Engineer: The target is a probable pilin chaperone from Citrobacter freundii, with this sequence: MNKVFFYLLLCVVSTAHSAINLGQTRVIYNENDKAAMFDVNNNTDKPYMVQTWLDKGNPDETPANLPMIITPPILKLDGHKSAVLRAIYQGNGLPHDVESVLWINVQEIPTIENEENTLQLAQRIRIKLFYRPAGLNMTLPEAVEKLQWQCHGNTLRAVNPTPLHISLTQLHINGQKR

The starting design is a 65-residue minibinder: MLIFRARIRLPNGVERFRFLPVTEKQQKIYSEEDLARLFEEIIREIAAELGASPENVEFSVHEVQ

Modelled complex:
């Protein structure tokens, strides 16, 4: 087996960027929405088949009786095209008093046209979907304003009294970035 | 069919998976050891470019009937 030829084939196939892009890192589903929408983009000249689905947090398991579906479940996405996907809540199975987390999976489906001596990488992207009940109609900025800060010795602790998930990327103390 | 799989966890909370499906015919062409080595080398390069630390990359091999 020619290892140099083998490595060259895989290096050519495995370019740095994913062909499929979502343009966002999370999706918010407000209870009063008929659906939550998100985009899928093909940033290449080549067509791709794309499959989408939800899971409850285990990427290796497809749970039965999911409270939400994604449509369309499979689509063809031609080069430089985009599509809108919809997550639709079926109306029951999620709490009314706290935010819930599901995961969106977006999977490239390998083409059948590959020659037998050619290897091709495929990818899956997973991002979070937050289901937000109407009784929580607090915006993320409002929830951040409600964070409570405690200082215990050399430890600074943020207490989140809100029903929303909050991620902190920067912290400023006394008007200075830390 | 064999599927080489990598899970890359990004700092922004997104997870990316990379798959190398290897058909039964291709398994007669390529040794599994060579495929694993090449796959892992490529995935580590991709993960570094995406800003993922080496400890946020997980490898596995699956056989699909």
């Amino acid at each position: 087996m020619n290892k140099v030829f083998f490595y060259l084939l895989l290096c050519v196939v495995s370019t740095a960027h994913s062909a499929i892009n979502l343009g966002q890192t999370r999706v918010i589903y407000n209870e009063n929405d008929k659906a939550a929408m998100f985009d899928v983009n093909n940033n290449t000249d080549k067509p791709y088949m794309v499959q989408t689905w939800l899971d409850k947090g285990n990427p290796d398991e497809t749970p039965a009786n999911l409270p939400m579906i994604i449509t369309p479940p499979i689509l063809k996405l031609d080069g430089h095209k985009s599509a809108v996907l919809r997550a639709i809540y079926q109306g029951n199975g999620l709490p009314h008093d706290v935010e819930s987390v599901l995961w969106i999976n977006v999977q490239e489906i390998p083409t059948i046209e590959n020659e037998e001596n050619t290897l091709q990488l495929a990818q899956r992207i997973r991002i979070k979907l937050f289901y937000r009940p109407a009784g929580l109609n607090m915006t993320l900025p409002e929830a951040v304003e409600k964070l409570q800060w405690q200082c215990h010795g050399n430890t600074l602790r943020a207490v989140n009294p809100t029903p929303l998930h909050i991620s902190l990327t920067q912290l400023h103390i006394n008007g200075q970035k830390r | 069919m064999l599927i080489f799989r990598a899970r890359i966890r990004l700092p922004n909370g997104v997870e990316r998976f990379r798959f190398l499906p290897v058909t039964e015919k291709q398994q007669k062409i390529y040794s599994e050891e060579d495929l694993a080595r090449l796959f892992e080398e490529i995935i580590r390069e991709i993960a570094a470019e995406l800003g993922a630390s080496p400890e946020n990359v997980e490898f596995s091999v699956h056989e699909v009937q």

Where does it sit?

Analyst: Its second strand pairs with the target strand spanning Ala122 to Ile127, while its helices meet the preceding target loop and the target's N-terminal helix. All structures and outcomes here are computed, so experiments could tell a different story.

Engineer: The first round changes the binder's second strand with p.Glu15Trp. How does it fare?

Analyst: It ranks far worse than the start. Binder Glu15 packs against target Trp103 and forms both a backbone hydrogen bond and a salt bridge with Arg126. Tryptophan keeps the backbone bond and touches target Pro59, Trp103 and Arg126, but that packing apparently cannot replace the charge pair.

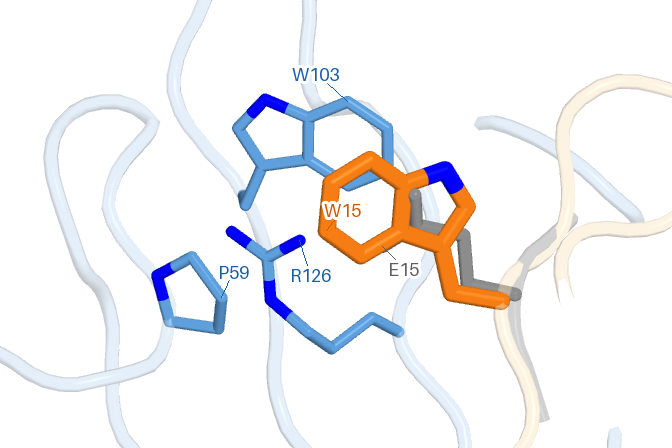
The change p.Glu15Trp, with the old side chain gray, the new one orange, and target Pro59, Trp103 and Arg126 blue. Each close-up shows one of several predicted models, with close polar atoms joined by dashes; the discussion ignores those that don't recur across predictions.

Engineer: What about p.Arg16Tyr, next door?

Analyst: That ranks better and becomes the baseline, the design that further changes build on. Arginine rests against target Ile125, whereas tyrosine covers both Ile125 and Gln123. The ring may suit this uncharged patch, though the benefit could also come from removing arginine.

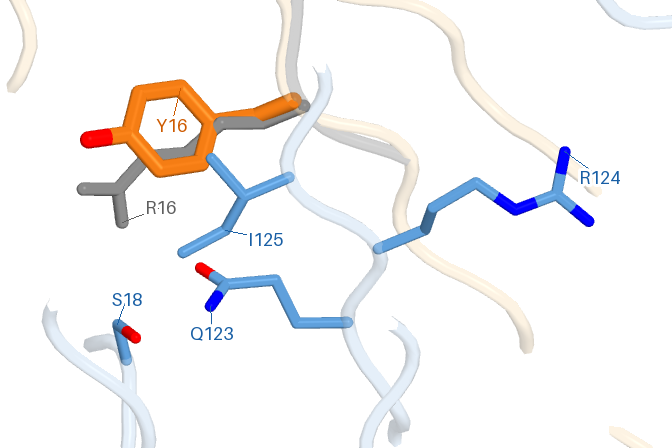
The change p.Arg16Tyr beside target Gln123, Arg124 and Ile125.

Engineer: And p.Gly13Trp, earlier in that strand?

Analyst: It ranks about the same, so the baseline stays. Glycine only grazes target Trp103 and Arg126. Tryptophan reaches target Lys128, a contact that seems to add little.

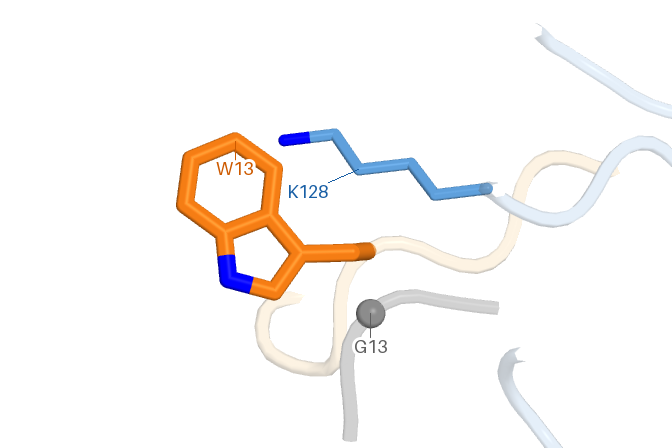
The change p.Gly13Trp with target Lys128.

Engineer: How does p.Tyr16Lys do together with p.Glu41Arg in the second helix?

Analyst: The pair ranks about level with the baseline and is not kept. Lysine gives up tyrosine's packing and merely brushes target Gln123 and Arg124, while neither residue at binder position 41 makes a lasting contact. The ring may therefore be dispensable, unless the two changes offset each other.

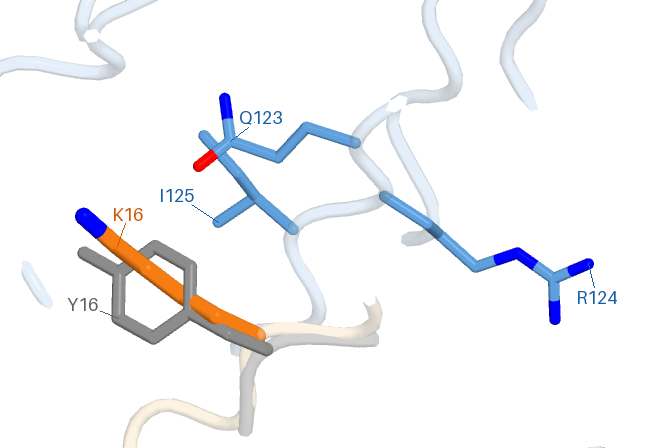
The change p.Tyr16Lys near target Gln123, Arg124 and Ile125.

Engineer: What comes of p.Glu15Gln with p.Leu38Ile in the second helix?

Analyst: This round ranks worse. Glutamine retains the contact with target Trp103 and the backbone bond to Arg126, but the salt bridge becomes an ordinary hydrogen bond. Isoleucine loses leucine's contacts with target Phe6 and Leu10, and binder Arg7 comes off target Pro59. The missing charge, the lost packing or both could be responsible.

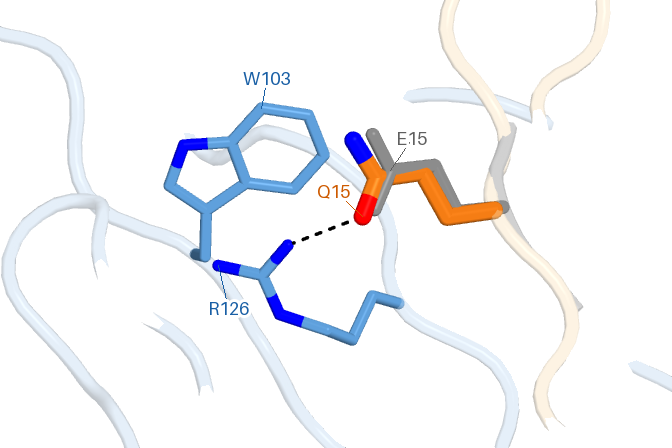
The change p.Glu15Gln with target Trp103 and Arg126.

Engineer: Where does p.Gly13Gln land?

Analyst: Its rank is essentially unchanged, and glycine stays. Where glycine hardly meets the target, glutamine lies against target Lys128 and hydrogen bonds to it. Like tryptophan, it reaches that lysine without evident benefit.

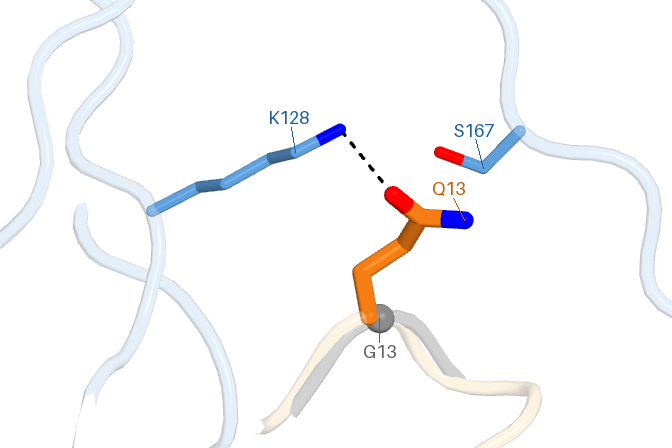
The change p.Gly13Gln near target Lys128 and Ser167.

Engineer: What does p.Arg7Pro do in the first strand?

Analyst: It ranks far worse. Binder Arg7 leans on target Pro59, although it also sits near the like-charged Arg126. Proline has no stable target contact, and a new one between binder Leu35 and target Leu119 does not rescue the design. Proline also lacks a backbone amide hydrogen, so it may disturb the binder's own sheet.

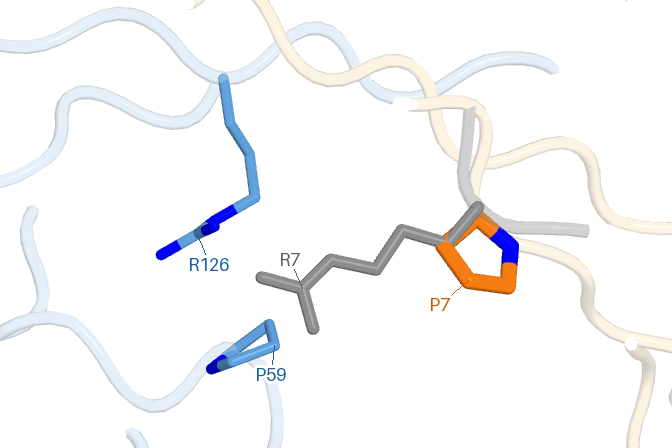
The change p.Arg7Pro with target Pro59 and Arg126.

Engineer: Back in the second helix, how about p.Leu38Phe?

Analyst: The design ranks much as before, so leucine remains. Leucine touches target Phe6 and Leu10, while phenylalanine touches Phe5 and Leu9. This looks like an even trade of hydrophobic contacts on the same target helix.

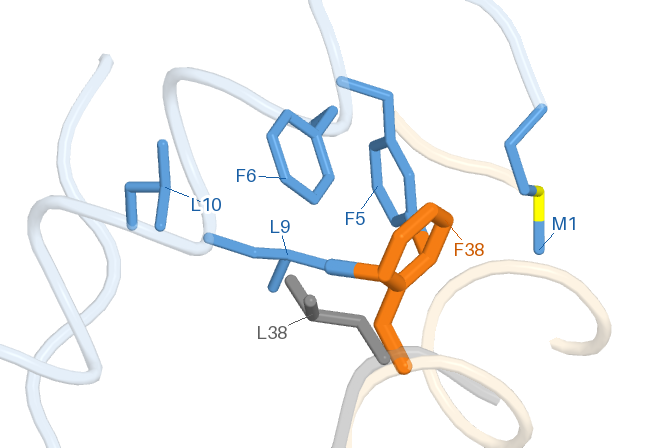
The change p.Leu38Phe among target Phe5, Phe6, Leu9 and Leu10.

Engineer: Next, p.Arg18Gln in the second strand comes with p.Glu41Arg. What happens?

Analyst: Together they rank better, and both join Tyr16 in the baseline. Glutamine keeps arginine's hydrogen bond and packing with target Gln123 but drops the contact with Leu121. Binder Arg41 just grazes target Leu10, where glutamate had no steady partner, and binder Phe17 stops packing against target Arg124. These contacts do not explain the gain, and neither change can take the credit alone.

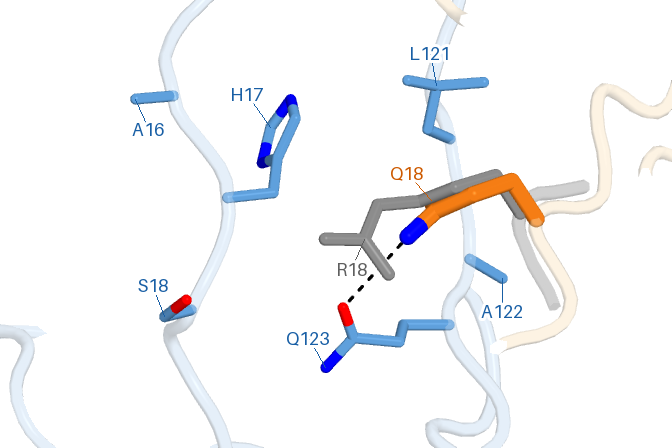
The change p.Arg18Gln beside target Leu121, Ala122 and Gln123.

Engineer: And p.Phe19Tyr, one step along?

Analyst: It ranks on a par with the new baseline and is left out. Both rings lie against target Gln107 and Arg124, with a backbone bond to Ala122. Tyrosine adds a hydrogen bond to target Arg124, and binder Phe17 and Tyr30 pick up target Arg124 and Phe6, respectively. The shared ring probably supplies what matters here.

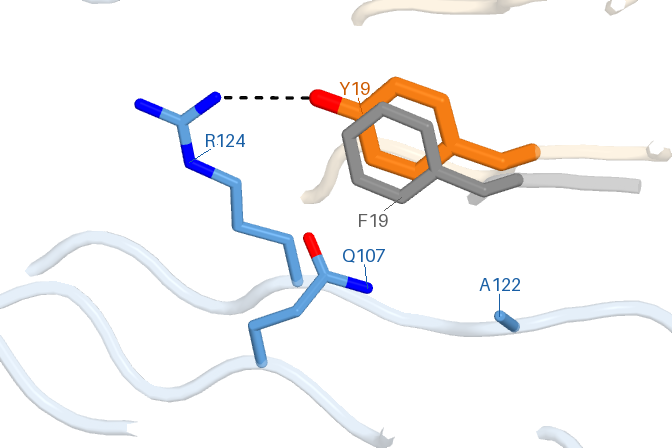
The change p.Phe19Tyr with target Gln107, Ala122 and Arg124.

Engineer: What is the result of p.Glu15Lys?

Analyst: That design ranks far worse. The binder shifts, and lysine meets target Gln123 and Ile125 instead of glutamate's partners, Trp103 and Arg126. Binder Arg5 loses its salt bridge to target Asp60, and binder Val14 leaves target Thr25. A positive charge facing Arg126 plausibly makes the original alignment unfavorable.

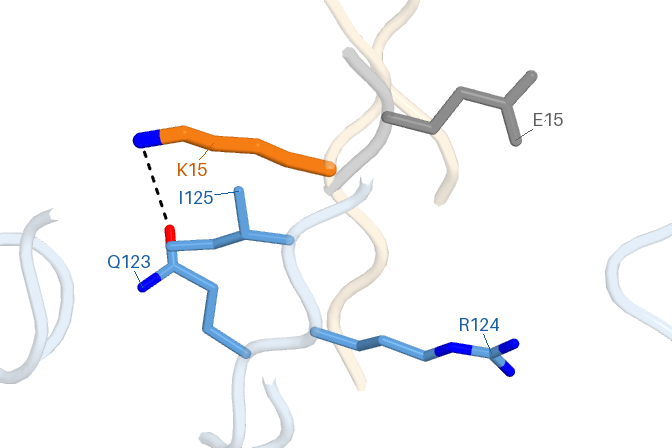
The change p.Glu15Lys near target Gln123, Arg124 and Ile125, with the old binder laid onto the new pose.

Engineer: How about p.Phe19Glu with p.Gln26Trp in the first helix?

Analyst: The combination ranks worse. Glutamate keeps the backbone bond to target Ala122 but loses the ring's packing against Gln107 and Arg124. Tryptophan trades glutamine's hydrogen bond to the target Thr118 backbone for contacts with Leu9, Thr118 and Leu119. Binder Arg5 also approaches the like-charged target Arg124. Losing the ring is a plausible cost, but the two changes cannot be separated.

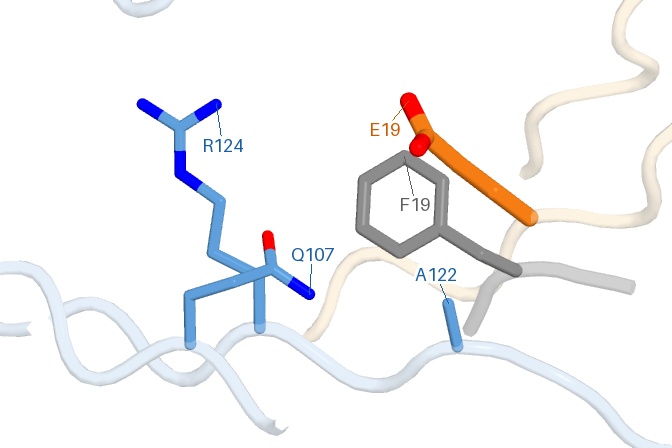
The change p.Phe19Glu beside target Gln107, Ala122 and Arg124.

Engineer: Staying in the first helix, what about p.Lys25Arg?

Analyst: It ranks about the same, so lysine stays. Both side chains touch target Glu116, and arginine adds a salt bridge to it. A charge pair on a target loop may be worth little if the loop is mobile or water competes for it.

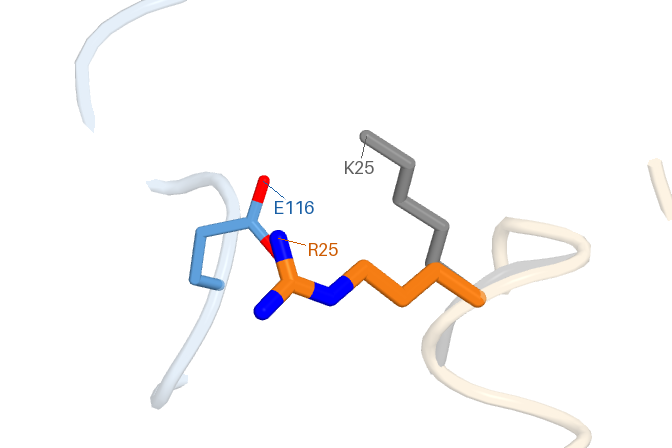
The change p.Lys25Arg with target Glu116.

Engineer: How does p.Gln18Pro turn out?

Analyst: It ranks far worse than the baseline. The binder adopts a different pose, with proline against target Leu121 and glutamine's hydrogen bond and packing with Gln123 gone. Proline restricts the backbone, and here it probably distorts the strand that pairs with the target.

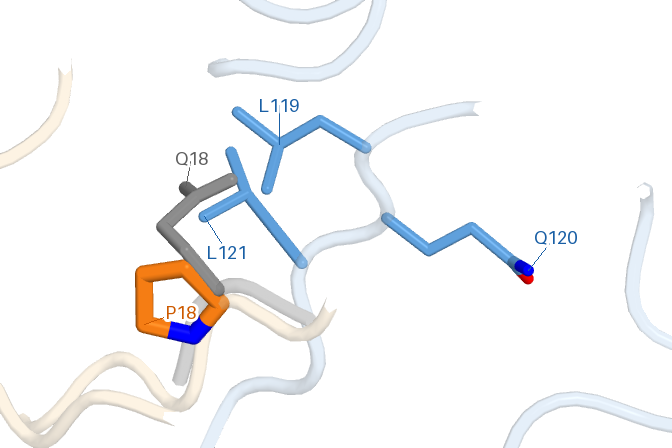
The change p.Gln18Pro near target Leu119, Gln120 and Leu121, with the old binder superposed on the new pose.

Engineer: What of p.Arg7Ile and p.Val14Trp, in the first and second strands?

Analyst: This pair ranks far worse. Isoleucine loses arginine's contact with target Pro59. Tryptophan keeps valine's target partners, Thr25 and Ile127, and adds Leu22 and Ile125. Both designs lacking binder Arg7 fall sharply, which suggests that it matters, although tryptophan's bulk could also be at fault.

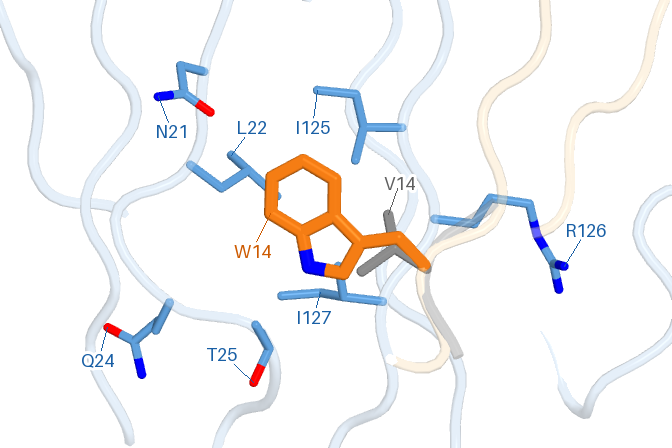
The change p.Val14Trp among target Leu22, Thr25, Ile125 and Ile127.

Engineer: And p.Pro21Asp, farther along the second strand?

Analyst: It ranks neither better nor worse to any clear degree, and proline is retained. Either residue only skims target Gln120, so there seems to be little interaction to gain or lose.

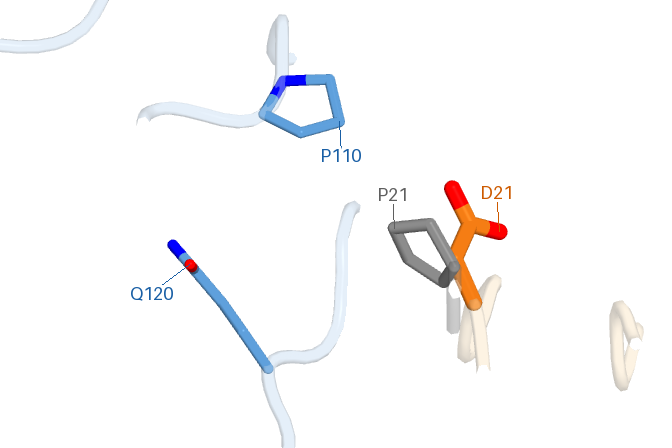
The change p.Pro21Asp near target Pro110 and Gln120.

Engineer: What happens with p.Gly13Phe plus p.Ile46Phe in the second helix?

Analyst: The round ranks worse. The original residues scarcely reach the target, whereas binder Phe13 meets target Lys128 and Ser167, and binder Phe46 meets target His17. Added contacts do not account for the drop. Since position 13 tolerates tryptophan, crowding around position 46 is a possibility, though that change is not isolated.

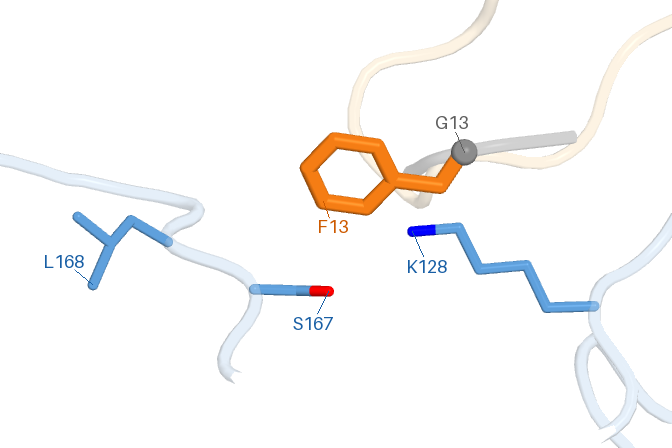
The change p.Gly13Phe with target Lys128, Ser167 and Leu168.

Engineer: How do p.Glu15Ile and p.Gln26Leu fare together?

Analyst: They rank far worse. The binder shifts, with isoleucine against target Gln123 and Ile125 and the salt bridge to Arg126 gone. Binder Val14 and Tyr16 now make backbone bonds to target Arg126 and Arg124, suggesting that the strand slips out of register, and binder Arg5 loses target Asp60. Leucine replaces the hydrogen bond to target Thr118 with packing along Asn117 to Leu119. The resemblance to p.Glu15Lys points toward position 15, without clearing the other change.

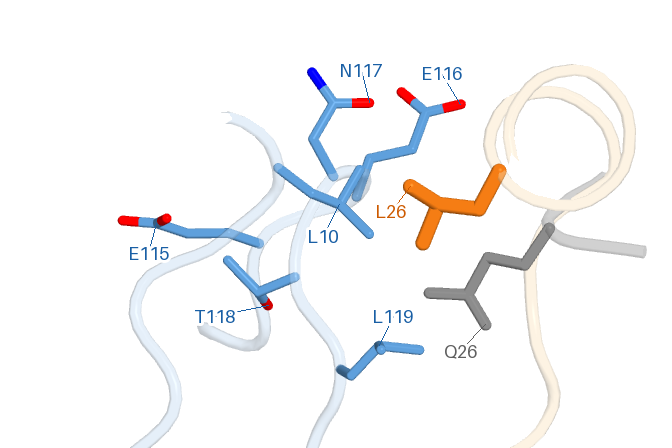
The change p.Gln26Leu beside target Asn117, Thr118 and Leu119.

Engineer: Which design is best overall?

Analyst: The one carrying p.Arg16Tyr, p.Arg18Gln and p.Glu41Arg. It ranks far better than the start, and its interface is predicted with confidence. Its sequence is: MLIFRARIRLPNGVEYFQFLPVTEKQQKIYSEEDLARLFERIIREIAAELGASPENVEFSVHEVQ

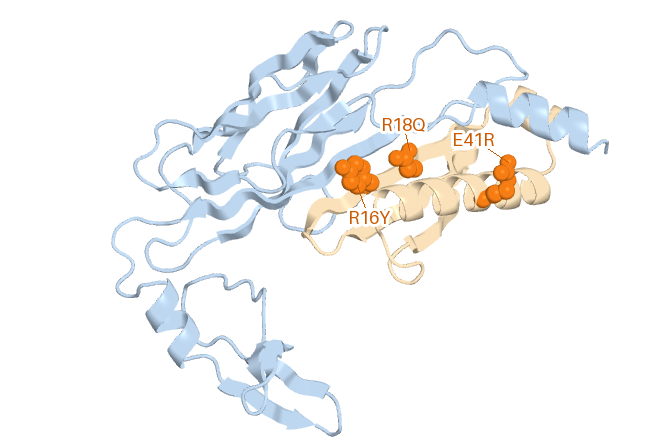
The whole final complex, with the target pale blue, the binder pale orange, and side chains that differ from the start as orange spheres.

Engineer: So what does this target want from a binder?

Analyst: The predictions favor a strand whose positions 15, 17 and 19 pair with the backbone of target Arg126, Arg124 and Ala122. The clearest preference is for binder Glu15, whose negative charge faces target Arg126, since every design replacing it ranks worse. The favored strand also has tyrosine at 16 and glutamine at 18 around target Gln123, and an aromatic ring at 19. Gln18 earns its place only in company with Arg41.

Around that core, the favored binder sets Val14 against target Thr25 and Ile127, Arg7 and Phe17 against target Pro59, and Arg5 opposite target Asp60. Binder Leu20, Tyr30, Leu38 and Phe39 cover hydrophobic target residues, among them Phe6, Leu119 and Leu121.

The predictions argue against a neutral or positive residue at binder position 15, proline at 7 or 18 and, less certainly, any loss of Arg7 or of the ring at 19. Extra contacts from positions 13 and 25 bring no clear gain, so preserving the strand's alignment and its charge pair appears to matter more for predicted binding than touching more of the target.